The target is a UmuC domain-containing protein from Spiroplasma.

Target sequence: MLKNYLILIDKCYIDVTDIYLKYGSAMRLALDMQQNVFQQIGLPNSIGISYNKSLAKIASDMKKPMGITLIRPEDVAQLVQPLPVN

Starting minibinder: PPPFDVDAFRRALRRLARAAYGAPPSERGRYLRAIQREVARGYRQPLGPDKVIEVDMSLEDLERALRRAD

Backbone model:
């Protein structure tokens, strides 16, 4: 009970404007963050990146463990409609 | 904004994990929240909602990690 509550509310809101210039992309920032946590305390963590909380949460669940998933605004239409499989 | 001090960040993470290891199991969720807050604090600035990063960590994985560190 307490575990689920903490997972559901413990989202990181990160404005990447300044860090984006330093790292070159939100993906590289997420990788650095993930590696520091795992290397220092052995805690697996999956990361979702998007433009709102709901999509970031969905993204964080798409590839576990230790995944990093970006959902861009142009990708949202594909998530709602059936995806063309290549 | 102050420069990101990665060594201080790493030390804070280790300190929180050690405290979680010594705490009763019912209290470990508070330490998970503290770890998540330290991650957000190191990389977070309130400017606008251009991008959101969600970091998913579970208490089960924290407990597993603490057992391995022992």
């Amino acid at each position: 009970m307490l575990k689920n509550y903490l997972i559901l509310i413990d989202k990181c809101y990160i404005d990447v404007t300044d860090i984006y210039l330093k790292y070159g992309s939100a993906m590289r920032l997420a990788l650095d963050m993930q590696q520091n946590v795992f290397q220092q305390i052995g805690l697996p963590n999956s990361i979702g990146i998007s433009y709102n909380k709901s999509l970031a949460k969905i993204a964080s669940d798409m590839k576990k463990p230790m995944g990093i998933t970006l959902i861009r605004p142009e990708d949202v239409a594909q998530l709602v409609q059936p995806l063309p499989v290549n | 904004p102050p420069p990101f001090d990665v060594d201080a960040f790493r030390r804070a993470l280790r300190r929180l994990a050690r405290a979680a290891y010594g705490a009763p199991p019912s209290e470990r969720g508070r330490y998970l929240r503290a770890i998540q807050r330290e991650v957000a604090r190191g990389y977070r600035q309130p400017l606008g909602p251009d991008k959101v990063i969600e970091v998913d960590m579970s208490l089960e994985d924290l407990e597993r990690a603490l057992r391995r560190a022992d």

All structures and binding effects here are computed predictions, not measurements.

Do the binder edits Ile53Ala and Asp61Ala strengthen predicted binding to the target?

Prediction: No, binding gets weaker, and the starting design stays. Ile53, on the binder's strand, rests against target Val16, Leu29, Met33 and Ile49, while Asp61 in its third helix touches target Pro44. The mutant has no reliable pose. Alanine probably leaves that hydrophobic patch underfilled, though either edit could be responsible.

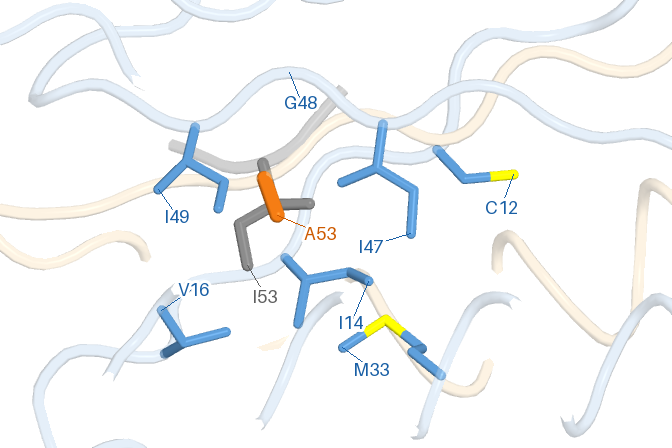
Ile53Ala near target Val16, Met33 and Ile49, with the old side chain gray, the new one orange and target residues blue. These views use one predicted model apiece and draw its polar contacts as dashes; only those that persist from model to model count as bonds in the text.

Suppose I only have budget for mutants predicted to bind better. Does Leu62Val with Ala65Glu qualify?

Prediction: It doesn't; binding drops sharply. In the binder's third helix, Leu62 grazes target Leu43 and Ala65 sits against target Gly42. The new contacts are uncertain, but a larger, charged glutamate may fit poorly so close to the target's backbone.

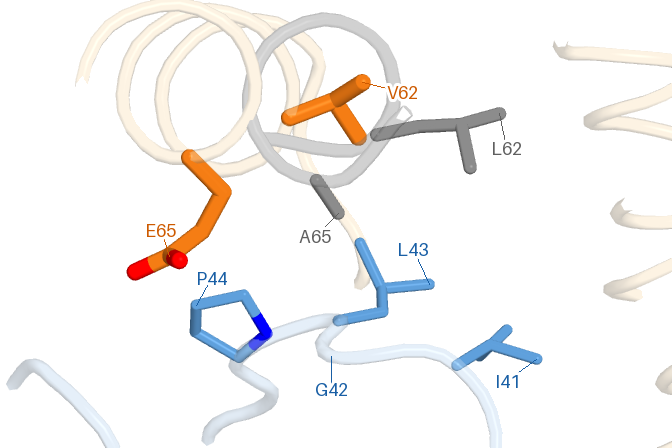
Leu62Val and Ala65Glu, laid onto the earlier pose beside target Gly42, Leu43 and Pro44.

Is Asp61Pro expected to enhance or reduce affinity?

Prediction: It is expected to reduce it greatly. Binder Asp61 lies against target Pro44, and the mutant cannot be placed with confidence. Proline lacks the backbone NH used in helical hydrogen bonds, so it may distort the third helix.

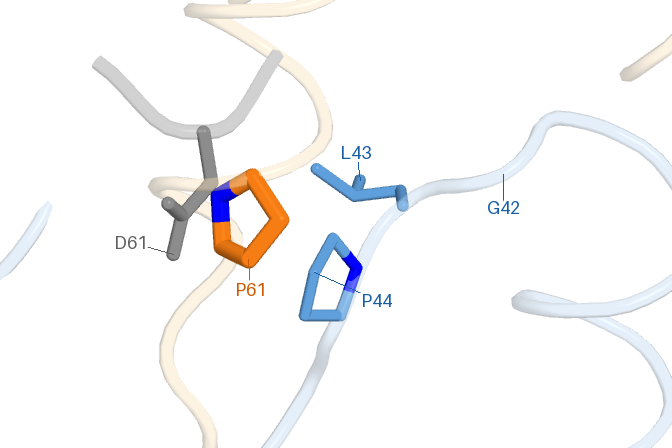
Asp61Pro, laid onto the earlier pose near target Gly42, Leu43 and Pro44.

Quick question: do Arg14Thr and Arg33Thr improve modelled binding?

Prediction: No, this mutant binds worse. Arg14 in the binder's first helix hydrogen-bonds to target Gln40, while Arg33 in the second has no steady partner. No dependable pose emerges. Threonine may be too short to reach Gln40, and it generally suits helices less well than arginine.

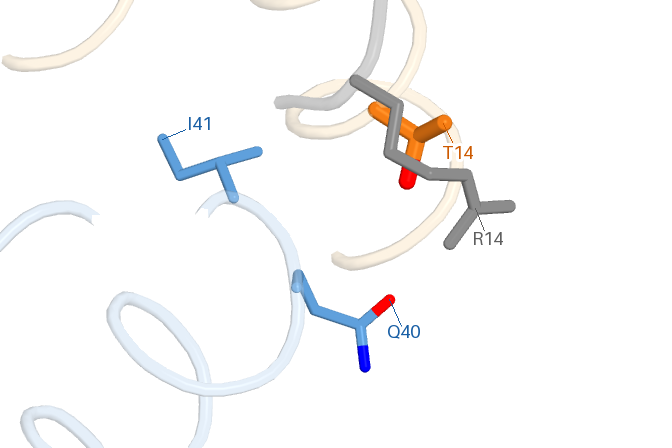
Arg14Thr with target Gln40 and Ile41.

If Leu62Val alone goes into the binder, is the modelled complex more or less stable?

Prediction: Less stable. Binder Leu62 only brushes target Leu43 and the mutant's placement is unclear, so contacts explain little. The loss is smaller than when Ala65Glu comes along, which suggests that the glutamate does harm of its own.

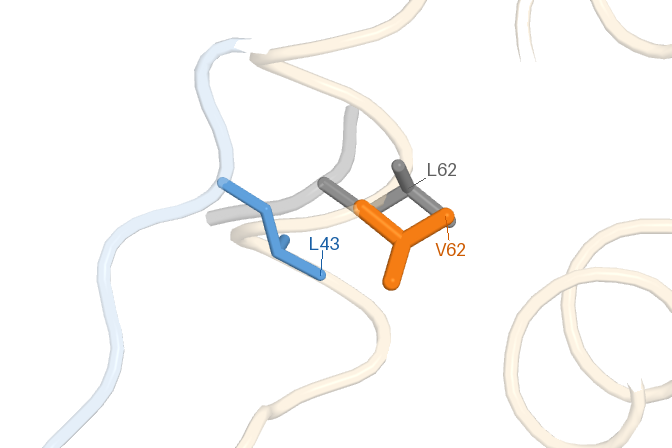
Leu62Val beside target Leu43.

Does Lys51Ala strengthen predicted binding?

Prediction: Yes, it strengthens binding, and this becomes the best design so far. In the loop before the binder's strand, Lys51 only skims target Ile14, Val16, Ala26, Ser50 and Tyr51. With alanine, the pose shifts and this position makes a backbone hydrogen bond with target Val16. Binder Tyr43 trades packing against target Ile14 for Asp32, while binder Ala40 and Gly48 let go of target Cys12 and Asp15. Shedding a long, charged side chain may help the loop settle on a largely nonpolar surface.

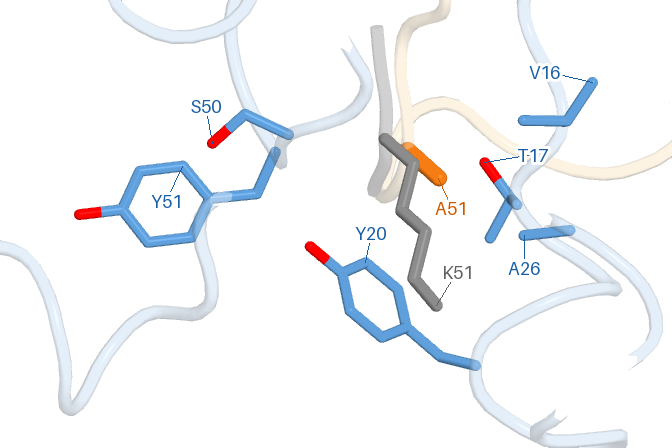
Lys51Ala among target Val16, Ala26, Ser50 and Tyr51.

With Lys51Ala carried forward, does adding Gln45Tyr earn a place in my budget?

Prediction: It doesn't; binding goes down. Gln45, in a binder loop, leans on target Leu29, whereas tyrosine finds no lasting contact. The pose shifts, bringing binder Phe4 and Phe9 onto target Met33 but pulling binder Val39 off it. Binder Tyr43 gains a hydrogen bond to the backbone of target Ala30, yet loses its packing on Leu29 and its bond to Asp32. The losses apparently outweigh the gains.

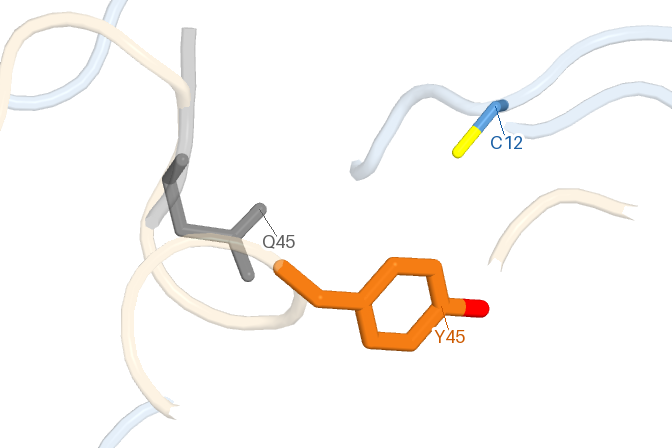
Gln45Tyr near target Cys12, with the old binder laid onto the new pose.

Are Ala17Phe and Met57Phe together expected to enhance or reduce affinity?

Prediction: They are expected to reduce it substantially. Ala17 in the binder's first helix meets target Ile41. Met57, just past the binder's strand, nestles against target Val37, Leu43 and Asn45 and shares a backbone hydrogen bond with Asp10. The mutant's pose is unresolved, but either rigid ring could crowd its site.

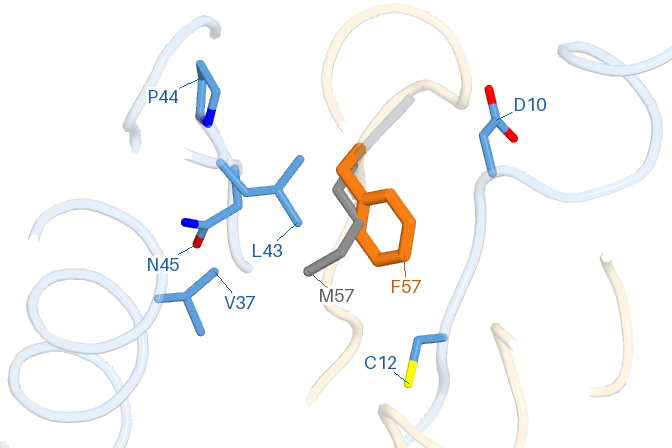
Met57Phe with target Asp10, Val37, Leu43 and Asn45.

Do Glu54Leu and Ala65Gly give the binder a better predicted grip?

Prediction: No, it binds much worse. On the binder's strand, leucine keeps Glu54's backbone bond to target Gly48 and most of its packing, but loses contact with target Ser60 and a hydrogen bond to the backbone of Lys57. Where binder Ala65 rests on target Gly42, glycine hardly reaches it and may also loosen the helix. Binder Leu62 gains target Leu43, while binder Met57 loses target Asn45. Neither edit can be singled out.

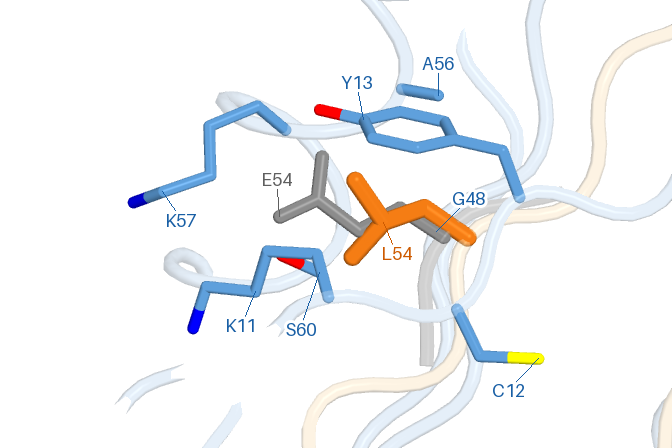
Glu54Leu with target Gly48, Ala56, Lys57 and Ser60.

If Arg33Met and Tyr43Ile go into the binder, is the computed complex more or less stable?

Prediction: More stable, so both join Lys51Ala in the best design so far. Both sit in the binder's second helix. Arg33, which by now touches target Ile9, becomes a methionine with no steady contact. Tyr43 lies against target Leu29, Asp32 and Met33, with hydrogen bonds to Asp32 and Asn36, whereas isoleucine meets target Ala30 and Ile47.

The pose shifts too: binder Phe4 reaches target Leu29 and Met33, and binder Phe9 joins it on Met33 as binder Val55 leaves. Better hydrophobic packing may outweigh the lost hydrogen bonds, though the credit belongs to the pair.

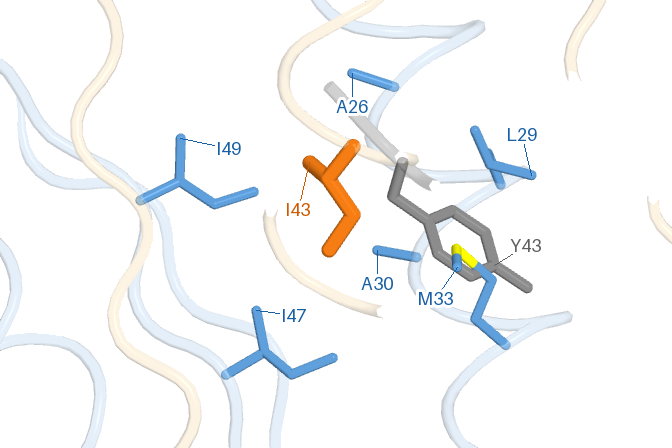
Tyr43Ile near target Ala30, Met33 and Ile47, with the old binder laid onto the new pose.

Do Tyr21Arg and Ala51Val strengthen predicted binding?

Prediction: Yes, binding gets stronger, and both are carried forward. In the binder's first helix, Tyr21 has no regular partner, while arginine lightly touches target Gln40 and Ile41. Binder Ala51 now only grazes target Ser50, whereas valine settles against target Tyr23. A compact hydrophobic side chain plausibly suits that aromatic ring, but the arginine may also contribute.

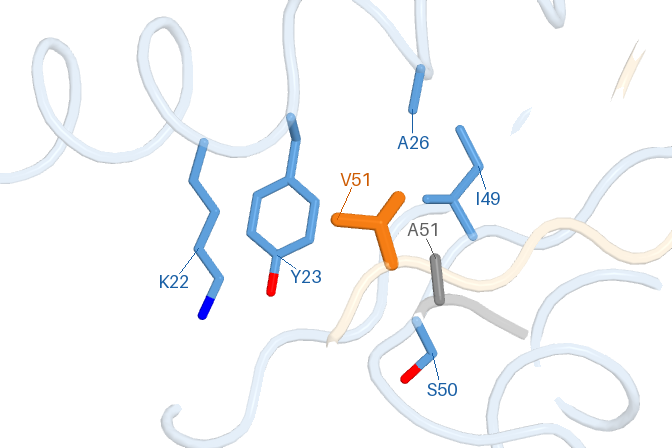
Ala51Val with target Tyr23, Ala26 and Ser50.

My budget still covers only predicted gains. Does Phe9Ser with Asp50Asn qualify?

Prediction: It doesn't; binding falls steeply. Phe9 in the binder's first helix covers target Met33, Asn36 and Val37, while binder loop residue Asp50 just brushes target Ser50 and Tyr51. No trustworthy pose results. Swapping a ring for a small polar group is a plausible cause, though it is not tested alone.

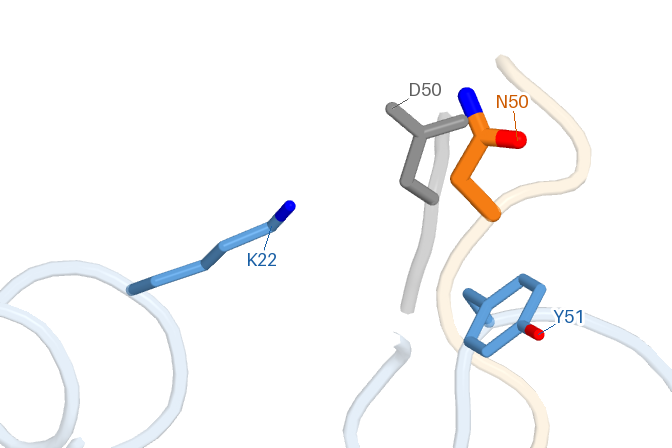
Asp50Asn, laid onto the earlier pose near target Lys22 and Tyr51.

Is Phe9Tyr with Asp50His expected to raise or lower affinity?

Prediction: It is expected to lower it greatly. The same contacts are at stake, and the new ones are again uncertain. Tyrosine keeps the ring, but its hydroxyl may be unwelcome near target Met33 and Val37. Both this mutant and the previous one also remove the negative charge at binder position 50, which could matter too.

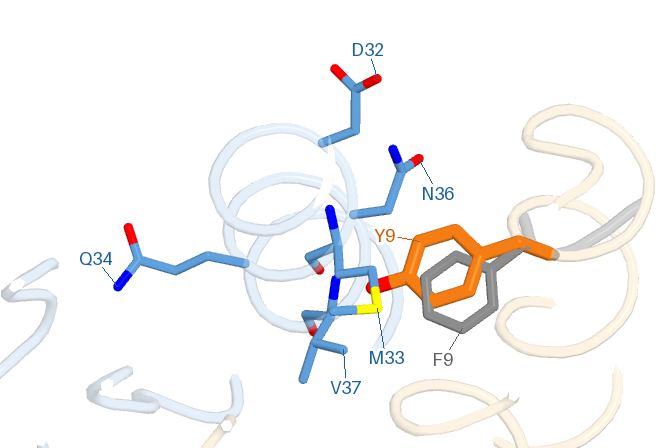
Phe9Tyr, laid onto the earlier pose beside target Met33, Asn36 and Val37.

Quick question: do Arg10His and Ala65Thr improve computed binding?

Prediction: No, the mutant binds far worse. Arg10 in the binder's first helix hydrogen-bonds to target Asn36 and lies along Gln40, and binder Ala65 abuts target Gly42. With no reliable pose, the reasons are tentative: histidine may lack the reach, and threonine may be too bulky.

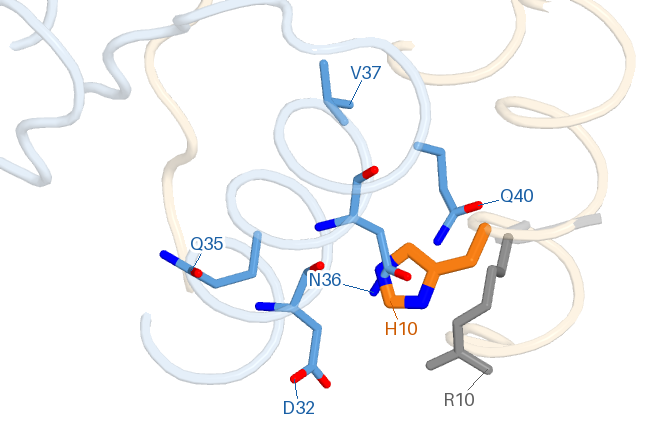
Arg10His, laid onto the earlier pose near target Asn36 and Gln40.

With Ile35Met and Val55Glu in the binder, is the modelled complex more or less stable?

Prediction: Much less stable. Ile35 in the binder's second helix presses on target Ile41 and Leu43, and Val55 on its strand meets target Ile47. The mutant cannot be positioned reliably. Burying a charge there is probably costly, although the more flexible methionine may share the blame.

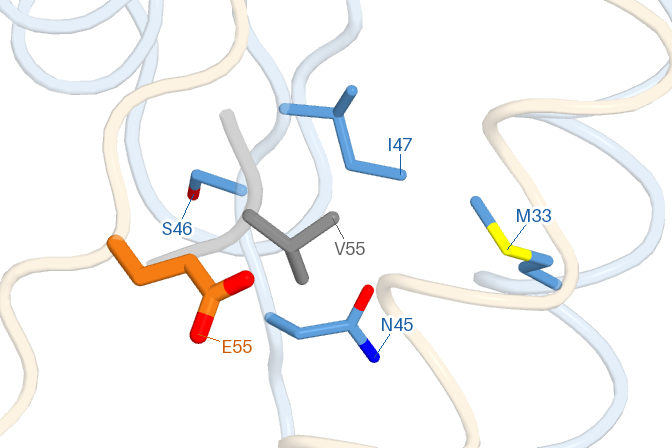
Val55Glu, laid onto the earlier pose near target Met33, Asn45 and Ile47.

Do Met57Ile and Glu63Asp strengthen predicted binding?

Prediction: No, binding gets much weaker. Binder Met57 rests on target Leu43 and Asn45, while Glu63 in the binder's third helix has no consistent contact. The new pose is uncertain. Isoleucine's branching near the backbone may fit the loop poorly, or aspartate may weaken the helix.

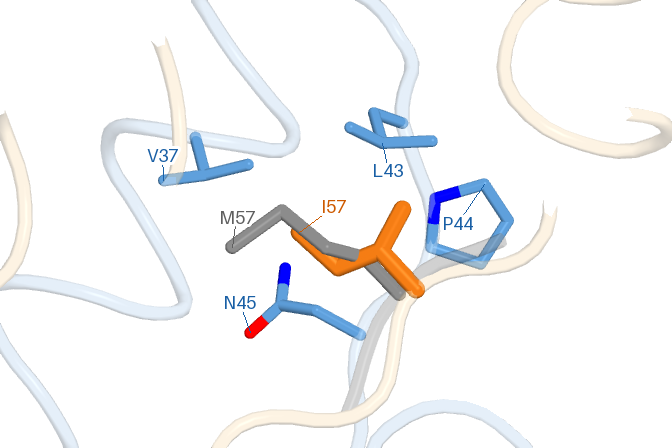
Met57Ile, laid onto the earlier pose beside target Leu43, Pro44 and Asn45.

On a budget reserved for predicted gains, does Asp50Glu with Met57Leu qualify?

Prediction: It doesn't; binding goes down. Where binder Asp50 makes only glancing contact, glutamate touches target Ile19 and forms a salt bridge with Lys22, but also nears the like-charged Asp18. Binder Val51 gains contact with target Lys22 as well. Binder Leu57 keeps target Leu43 and loses Asn45. The repulsion, the lost packing or both may outweigh the gains.

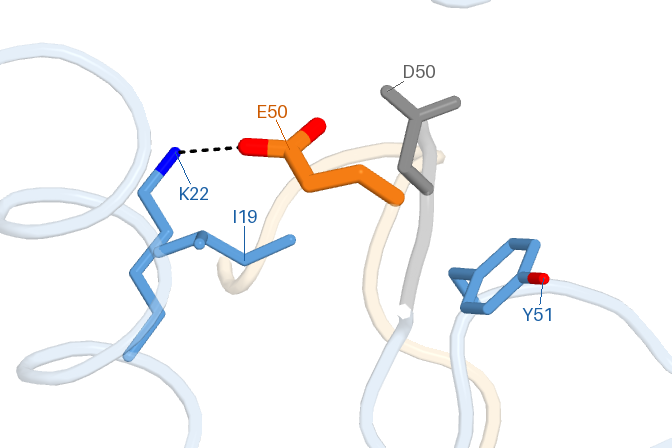
Asp50Glu with target Ile19, Lys22 and Tyr51.

The best design overall carries Tyr21Arg, Arg33Met, Tyr43Ile and Lys51Val, and is predicted to bind far better than the start, with a confidently modelled interface.

Final sequence: PPPFDVDAFRRALRRLARAARGAPPSERGRYLMAIQREVARGIRQPLGPDVVIEVDMSLEDLERALRRAD

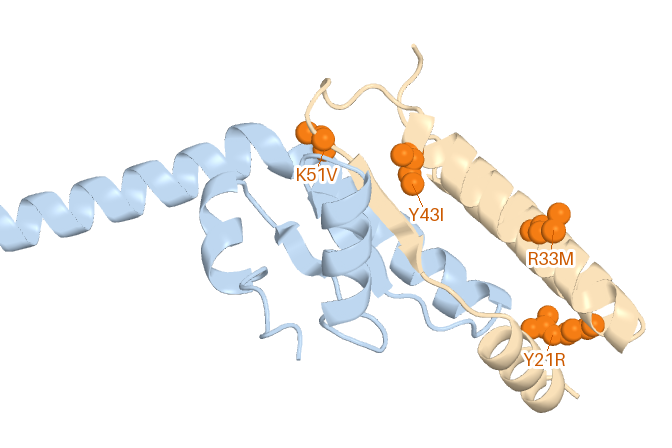
The final complex, with the target pale blue, the binder pale orange and the side chains that differ from the start as orange spheres.

What does this target want from a binder? The predictions favor a paired strand beside a broad hydrophobic face. Binder Val52, Glu54 and Asp56 make backbone hydrogen bonds with target Ser50, Gly48 and Ser46, and Asp56 adds a salt bridge to target Lys64. Binder Phe4, Phe9, Val39 and Ile43 gather around target Met33, while binder Leu13, Ile35, Met57 and Leu62 cover the stretch around target Ile41 and Leu43. At the rim, the binder's long Arg10 and Arg14 hydrogen-bond to target Asn36 and Gln40.

Within the binder, the predictions favor a compact nonpolar residue over lysine at position 51, hydrophobic side chains at 53 and 55, methionine at 57, leucine at 62 and alanine at 17 and 65. They disfavor tyrosine at 45, proline at 61 and valine at 62, each tested alone. Paired edits give less certain advice: keep Phe9, Asp50, Glu54 and the rim arginines, and avoid putting charge into the hydrophobic face or bulk where alanine meets the target.